# Antibody Fv mutations at the surface of a Corynebacterium universal stress protein

The target is a universal stress protein from Corynebacterium, or possibly one domain of it: MNLLVAIPAGWAHEHGEALIRGACRAAHLMGMEHIHLVATADDLPDLAIHAAAHSAELPSGFQLCQRGACAVFTEQHSVLIDAPFLLRLGRVRGLVEV

The starting Fv, with heavy (HC) and light (LC) chains each numbered sequentially: VH: QVQLVQSGGGLVQPGGSLRVSCAASGFTSKSYINDWVRQAPGKGFEWVGRSINTRYSTTTEYAASVRGRFTISRHTSEDLLYLELNTVKTEDTAVYFCARFDVNKTGVTGNYAILKIWGQGTMVTVSS VL: DIQMTQSPSSVSASVGDRVIITCRASQGIIKGLAWYQQKPGRAPRLLIYDASNLQSGVPSRFSGRGSGTEFTLTINSLQPEDFATYYCQQAYYSPRTFGGGTKVEIK

The predicted pose of the binder on its target:
């Protein structure tokens, strides 16, 4: 089973780190190994940097893909999660501290 | 051709301060992780810290041995990075390297921030 | 912090020899491991990334394998330019940590 999130164009600007943190938290809460974040080519570099910085917190099945380049993964046995939910989850402060 | 060219460093007294610079050229991505790594004479490597850089923000992390004393920052032009060493100790004597991971493929990304490009190193000597 | 235990600390070898260097992580790092070559007075050169992937421009006599906690670097048919110190580094956890190094010397 794959968790699938389509990232709206331009969201890496304000939300990149929060989206990756939300992906980490969503994987943990849902017990899911396979998460695919699908983004535009323009957003990928910043999202990829945040993903690499959080490698130990991401599941081994995490993938960050360009729209169209990973269509095989995005259409197989996927549970769709909306990006606003992921963003809210990534913005929860003090989850580790408190 | 991509490269990191370091400058600064030298001799400083215990308790003093200095800055090491790392100038990037030839890189097309503005999204990268830059690590600072040091090597004491005749010794192995110790990670000092890193900056996590996007087009929009910079965040930093530090090794416990330098936290509160060293600062990693980025020049406004975004192709120059600094390591500021404050309140230095003799055990900070080392060659300081900057090294970089960046994303240069679309569609598929690497899983780990492996440092591909290294600067030439800058010697910092802390001695009275 | 993750300890990276590298062995041997040195090896004396001849041109043409096969050299095997081992690196052990104190916790699982999946494939978040790199191998570097360093010659005196020089910056490290990346040889292997993601445990087993050969960096562009590195001769095919170098190979890496392993996953989890145990990793090896193999140099098949040692060449004169391969006499150097080799380091493993984990890039999975913060802080990044290095093995103690393996000096490959002329016998």
């Amino acid at each position: 089973m794959n968790l699938l999130v389509a990232i709206p164009a331009g969201w890496a600007h304000e939300h990149g780190e929060a989206l990756i943190r939300g992906a980490c938290r969503a994987a943990h809460l849902m017990g899911m190994e396979h998460i695919h974040l699908v983004a535009t080519a323009d957003d990928l570099p910043d999202l990829a940097i945040h993903a690499a910085a959080h490698s130990a917190e991401l599941p081994s099945g995490f993938q960050l893909c360009q729209r169209g380049a990973c269509a095989v993964f995005t259409e197989q046995h996927s549970v769709l999660i909306d990006a606003p939910f992921l963003l809210r989850l990534g913005r929860v402060r003090g989850l580790v501290e408190v | 051709q991509v490269q990191l060219v370091q400058s600064g460093g030298g001799l400083v007294q215990p308790g003093g301060s200095l800055r090491v610079s790392c100038a990037a050229s030839g890189f097309t991505s503005k999204s990268y992780i830059n690590d600072w790594v040091r090597q004491a004479p005749g010794k192995g490597f110790e990670w000092v810290g890193r900056s996590i850089n996007t087009r929009y923000s910079t965040t930093t992390e530090y090794a416990a041995s330098v936290r509160g004393r060293f600062t990693i920052s980025r020049h406004t032009s975004e192709d120059l990075l600094y390591l500021e060493l404050n309140t230095v100790k003799t055990e900070d004597t080392a060659v300081y390297f900057c090294a970089r991971f960046d994303v240069n493929k679309t569609g598929v990304t690497g899983n780990y921030a492996i440092l591909k490009i290294w600067g030439q190193g800058t010697m910092v000597t802390v001695s009275s | 912090d993750i300890q990276m235990t590298q062995s041997p600390s040195s090896v004396s070898a001849s041109v043409g020899d096969r050299v095997i260097i081992t690196c052990r992580a104190s916790q699982g790092i999946i494939k978040g491991l790199a191998w570097y070559q360093q010659k005196p007075g020089r910056a490290p050169r990346l040889l292997i990334y993601d445990a087993s992937n050969l960096q562009s421009g590195v001769p095919s006599r170098f190979s890496g394998r392993g996953s989890g906690t145990e990793f090896t670097l193999t140099i098949n048919s040692l060449q004169p330019e391969d006499f150097a110190t080799y380091y493993c580094q984990q890039a999975y956890y913060s802080p990044r940590t290095f093995g103690g190094g393996t000096k490959v010397e002329i016998k």

Each mutation is judged from a computer model of the complex, so structures and outcomes alike are predictions rather than measurements.

## The target helix and its adjoining loop

The first trial, LC I30R, scores above the starting design. In CDR-L1, Ile30 only grazes Ser60 in a target loop. Arginine packs against that serine and hydrogen-bonds to the backbone of target Leu58, suggesting that a long hydrogen-bond donor suits this loop. The variant becomes the parent sequence, the best design so far, on which further trials are built and against which they are compared.

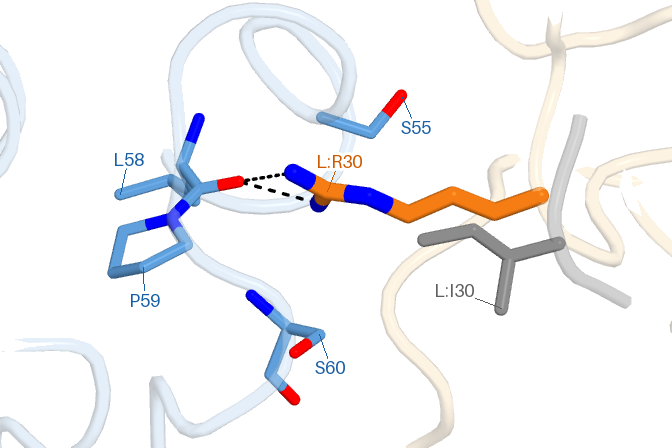
LC I30R beside target Ser55, Leu58, Pro59 and Ser60, with the old side chain gray, the new one orange and target residues blue. Throughout, dashed lines are the polar contacts of just the one model drawn; only those that persist from model to model count as bonds in the text.

With HC A113V, in CDR-H3, predicted affinity falls. Ala113 lightly touches target Ala52, whereas valine keeps no stable contact and the Fv shifts. New contacts form with target Ser55, Glu57 and Gln66, but HC Arg50 and HC Ile52 both lose hold of target Ala53. A branched side chain may not fit the original arrangement.

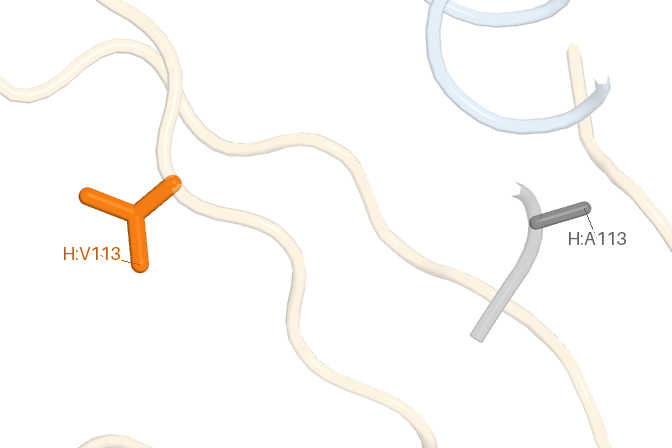
HC A113V, with the old binder superimposed on the new pose and no target residue near enough to draw.

HC I52M scores far below the parent sequence. Ile52, in CDR-H2, rests on Ala53 of the target helix, and methionine reaches target Ile49 as well. However, the Fv moves, separating HC Arg50 from Ala53 and HC Thr54 from target His50. The more compact isoleucine probably lets its neighbours sit closer to the helix.

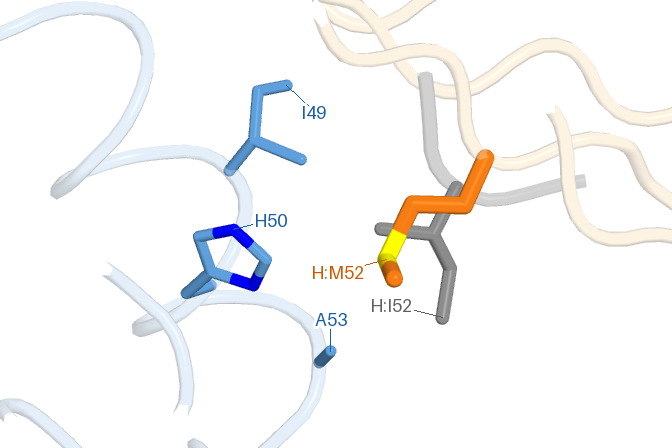
HC I52M with target Ile49, His50 and Ala53.

## CDR-H3 and the neighbouring CDR-H2

HC G107Q leaves predicted binding essentially unchanged. Gly107 in CDR-H3 brushes target Leu44 and Ala48, and glutamine makes similarly faint contact with target Leu44, Leu64 and Cys65. The position appears to have room for a side chain, but the amide finds no partner, and glycine stays.

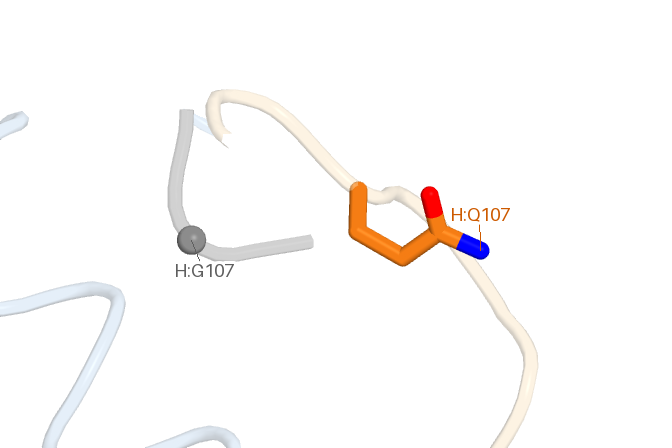
HC G107Q, with the old binder superimposed on the new pose and no target residue within drawing range.

Predicted binding is reduced by HC V103L. Val103, also in CDR-H3, lies against target Ala48 and Ile49. Leucine keeps Ala48 but trades Ile49 for target Pro45. Both side chains are hydrophobic, so the likely difference is shape, with the shorter valine fitting better beside Ile49.

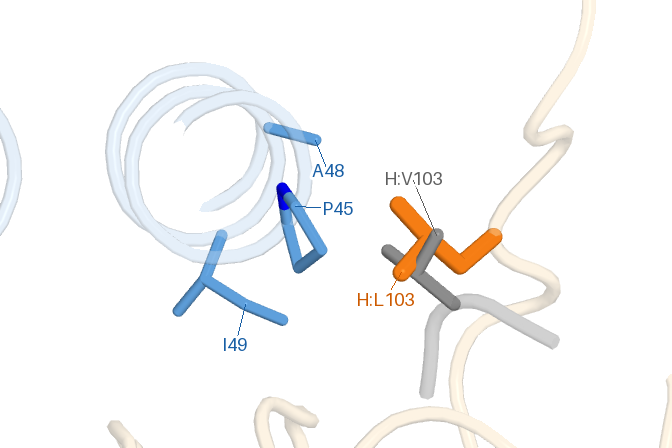
HC V103L with target Pro45, Ala48 and Ile49.

For HC T54R, in CDR-H2, predicted affinity falls steeply. Threonine and arginine both pack against target Asp46 and His50, and the added positive charge yields no salt bridge to the aspartate. Instead the Fv is displaced, and HC Arg50 and HC Ile52 come away from target Ala53. Arginine may simply be too long here.

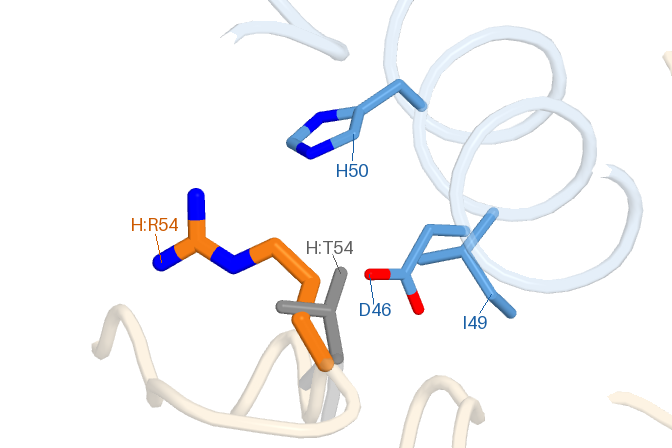
HC T54R with target Asp46, Ile49 and His50.

HC A113F scores below the parent sequence. As with valine, the light touch on target Ala52 disappears, no lasting contact replaces it, and the Fv changes position. Similar results from a branched and an aromatic side chain suggest that space at this position is limited.

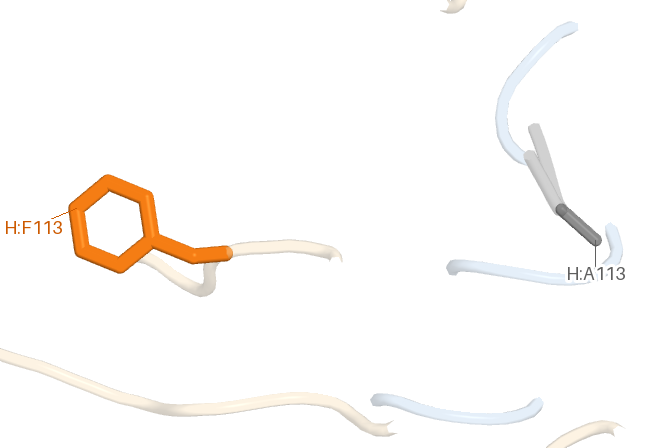
HC A113F, with the old binder laid onto the new pose and no target residue close enough to show.

With HC N111Y, predicted affinity rises. Asn111 in CDR-H3 only skims target Ala51, Ala52, Ser55 and Phe62. Tyrosine packs against target Ala51, Leu58, Phe62, Gln63 and Leu64, spanning helix, loop and strand. It also hydrogen-bonds to the Leu64 backbone, while its own backbone bonds to Ser55, a bond that LC Tyr92 gives up. A large ring with a polar tip seems well suited to this mostly hydrophobic patch, and the mutation joins the parent sequence.

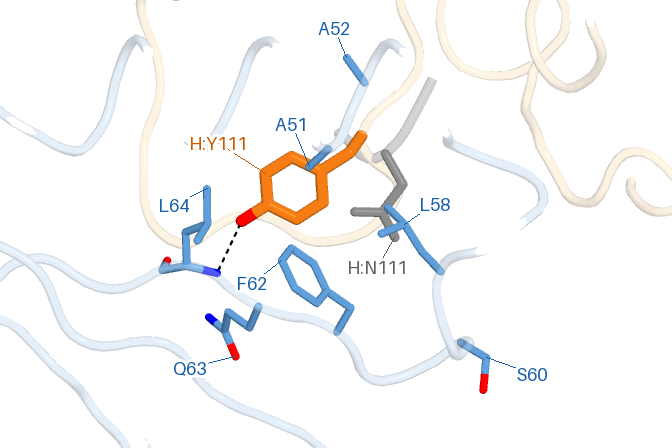
HC N111Y among target Ala51, Ala52, Leu58, Ser60, Phe62, Gln63 and Leu64.

## CDR-H1 and CDR-H2 along the helix

Predicted binding is about unchanged by HC I33T. Ile33 in CDR-H1 covers target Ile49, Ala52 and Ala53, while the smaller threonine retains only Ile49, and HC Arg55 loses its backbone bond to target Asp46. Possibly in compensation, HC Ser31 settles against Ile49 and HC Ala113 forms a main-chain hydrogen bond with Ala52. Isoleucine is retained.

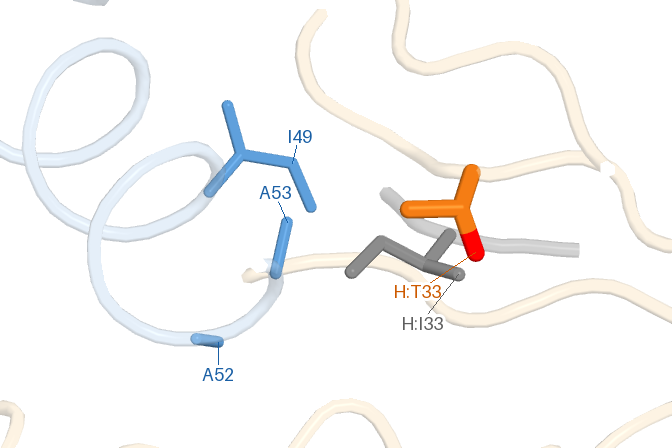
HC I33T with target Ile49, Ala52 and Ala53.

HC R55S scores level with the parent sequence and is not adopted. This CDR-H2 arginine forms a salt bridge with target Asp46 in the starting design, but by now bonds to it only through the backbone. Serine hydrogen-bonds to Asp46 and target His13, while HC Ile33 slips off target Ala52. The positive charge therefore looks dispensable.

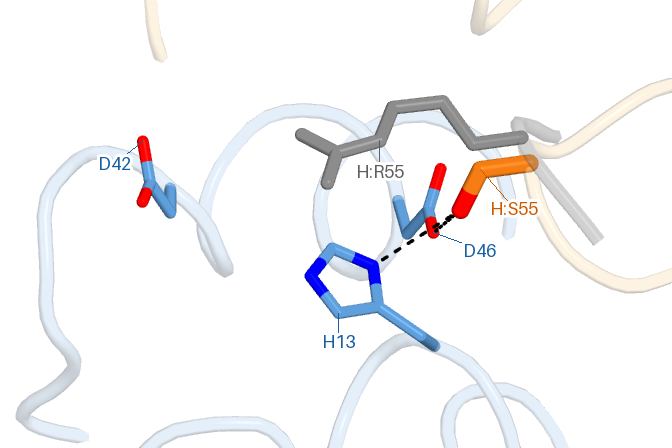
HC R55S with target His13, Asp42 and Asp46.

HC S31I greatly reduces predicted binding. Ser31 in CDR-H1 packs against target Pro45 and hydrogen-bonds to target Asp46. Isoleucine contacts both, along with target Ile49, but its side chain cannot form that bond. The Fv shifts, HC Thr54 leaves Asp46 and target His50, and HC Ile33 leaves target Ala52. Added hydrophobic contact seems a poor exchange for a small hydroxyl group beside the carboxylate.

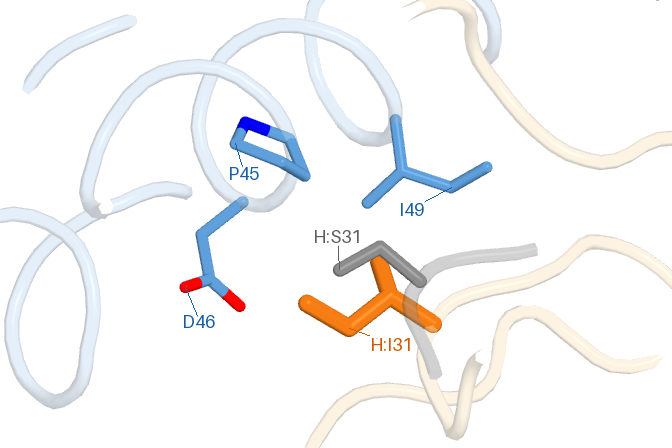
HC S31I with target Pro45, Asp46 and Ile49.

## CDR-L3 and the heavy-chain loops

LC Y92Q scores far below the parent sequence. Tyr92 in CDR-L3 lies over target Ser55 and Ala56 at the end of the helix and makes a main-chain hydrogen bond with Ala56. With glutamine, the complex cannot be modelled reliably, so no new contacts can be assigned. The flexible amide may be a poor substitute for the ring's broad surface.

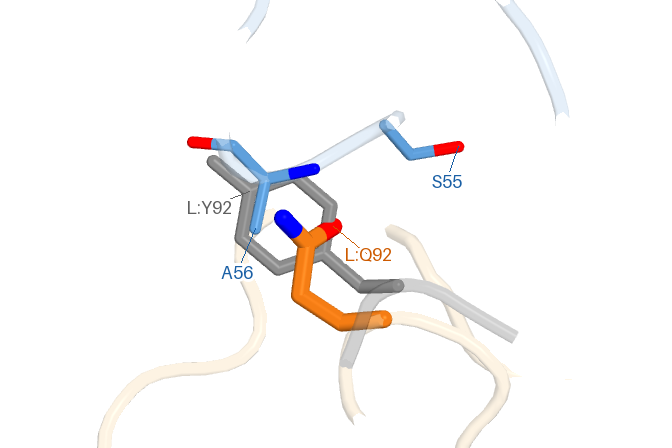
LC Y92Q beside target Ser55 and Ala56, with the variant superimposed on the earlier design's pose.

When HC I33F and HC A113M are combined, predicted affinity falls sharply. In the parent sequence, HC Ile33 packs against target Ile49, Ala52 and Ala53, and HC Ala113 now rests on Ala52 too. The variant has no dependable placement on the target. Enlarging both residues could crowd the same stretch of helix, although their separate effects are unknown.

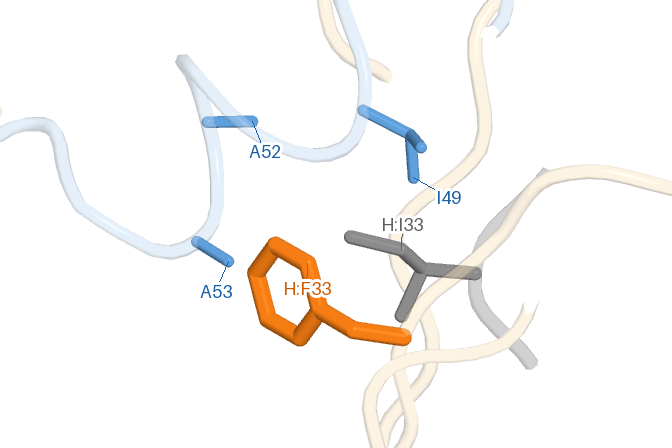
HC I33F, from the double mutant, with target Ile49, Ala52 and Ala53.

The pairing of HC R55D with HC G107P improves predicted binding. Asp55 loses the arginine's backbone bond to target Asp46 and has no persistent contact. Pro107 loses the glycine's main-chain bond to target Leu64, present in the current parent sequence, and merely brushes target Ala48. HC Thr106 gains packing against Leu64, while HC Ile33 leaves target Ala52 and HC Thr54 leaves target His50. These contacts do not readily explain the gain. Proline might stiffen CDR-H3 in a useful shape, but neither mutation is tested alone, and both enter the parent sequence.

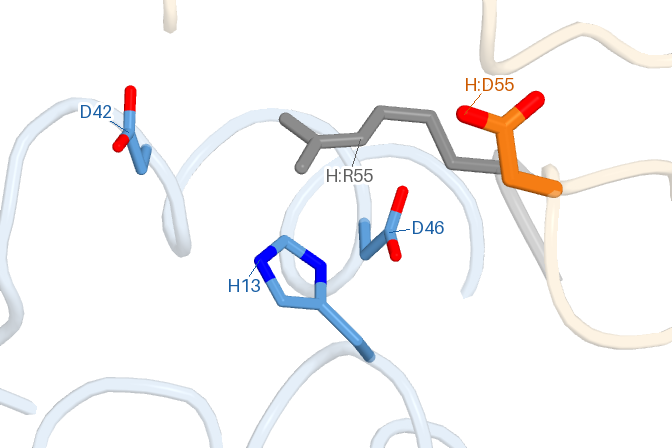
HC R55D, from the double mutant, with target His13, Asp42 and Asp46.

HC Y32H together with LC Y92A scores below the new parent sequence. In CDR-H1, histidine touches target Ile49 as faintly as tyrosine does. LC Ala92 keeps the main-chain bond to target Ala56 but loses the ring's packing. Its backbone bonds to target Ser55, which also gains bonds from LC Arg30 and LC Ala91. Meanwhile, HC Tyr111 loses its bond to Ser55, and HC Thr106 and HC Ala113 leave target Leu64 and Ala52, respectively. The missing ring is a plausible cause, though the histidine may contribute.

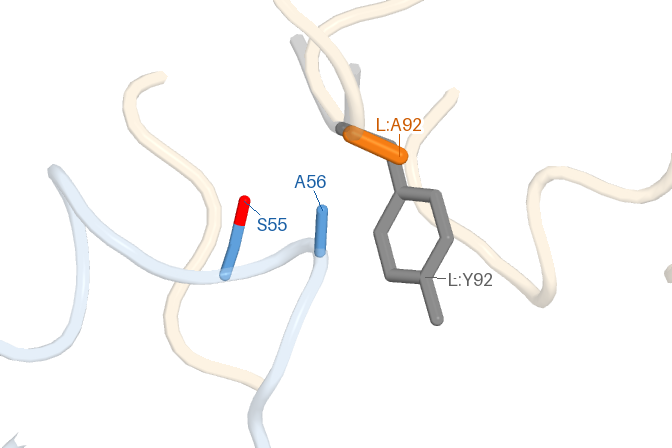
LC Y92A, from the double mutant, with target Ser55 and Ala56.

Predicted binding is greatly reduced with LC Y92G. Glycine preserves the main-chain bond to target Ala56 but not the packing on Ser55 and Ala56. HC Thr106 also parts from target Leu64, and LC Arg30 from target Ser60. Taken with the glutamine and alanine variants, this suggests that the tyrosine side chain helps seat the Fv in a way that backbone bonding alone cannot.

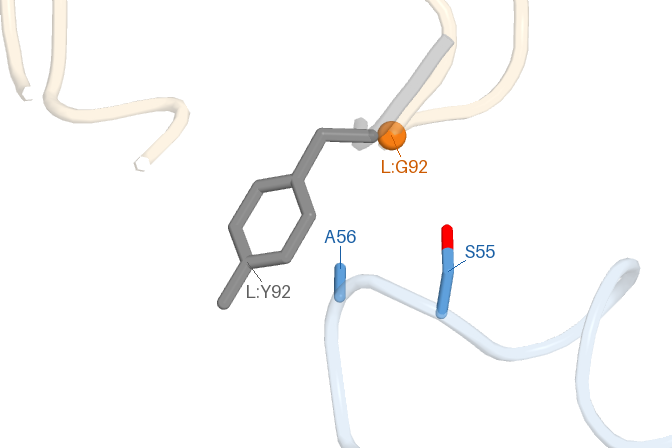
LC Y92G with target Ser55 and Ala56.

HC F101W with HC D102A scores far below the parent sequence. In CDR-H3, Phe101 packs against target Ile49 and Ala52, whereas Asp102 only grazes Ile49. The double mutant gives no trustworthy model of the complex. Tryptophan may be too bulky, or the aspartate may support the loop's shape, and the trial cannot separate these possibilities.

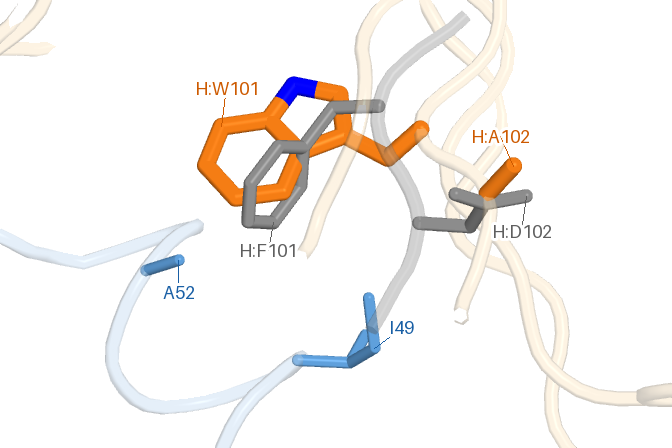
HC F101W and HC D102A near target Ile49 and Ala52, with the variant superimposed on the earlier design's pose.

## The interface as a whole

The best design carries LC I30R, HC R55D, HC G107P and HC N111Y. It scores far above the starting design, although its modelled interface is only moderately confident.

Its sequence is: VH: QVQLVQSGGGLVQPGGSLRVSCAASGFTSKSYINDWVRQAPGKGFEWVGRSINTDYSTTTEYAASVRGRFTISRHTSEDLLYLELNTVKTEDTAVYFCARFDVNKTPVTGYYAILKIWGQGTMVTVSS VL: DIQMTQSPSSVSASVGDRVIITCRASQGIRKGLAWYQQKPGRAPRLLIYDASNLQSGVPSRFSGRGSGTEFTLTINSLQPEDFATYYCQQAYYSPRTFGGGTKVEIK

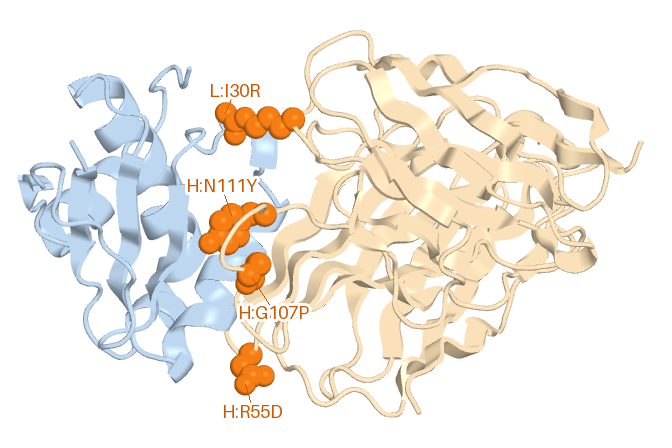
The whole final complex, with the target pale blue, the binder pale orange and side chains that differ from the start as orange spheres.

The predictions favor close-fitting hydrophobic residues along the target helix from Ala48 to Ala53, supplied here by HC Ile33, Ile52, Phe101, Val103 and Ala113, with threonine tolerated at HC position 33. HC Arg50 adds a hydrogen bond to the Ala53 backbone. Toward the start of the helix, they favor small polar residues at HC positions 31 and 54, with Ser31 bonding to target Asp46. No positive charge appears necessary at HC position 55.

At the other end, the predictions favor larger side chains: LC Tyr92 over target Ser55 and Ala56, HC Tyr111 on the patch around target Leu58, Phe62 and Leu64, and LC Arg30 reaching the Leu58 backbone. They disfavor removing the ring of LC Tyr92 and adding bulk at HC positions 31, 52, 54, 103 or 113, where larger residues lose existing contacts and usually displace the Fv.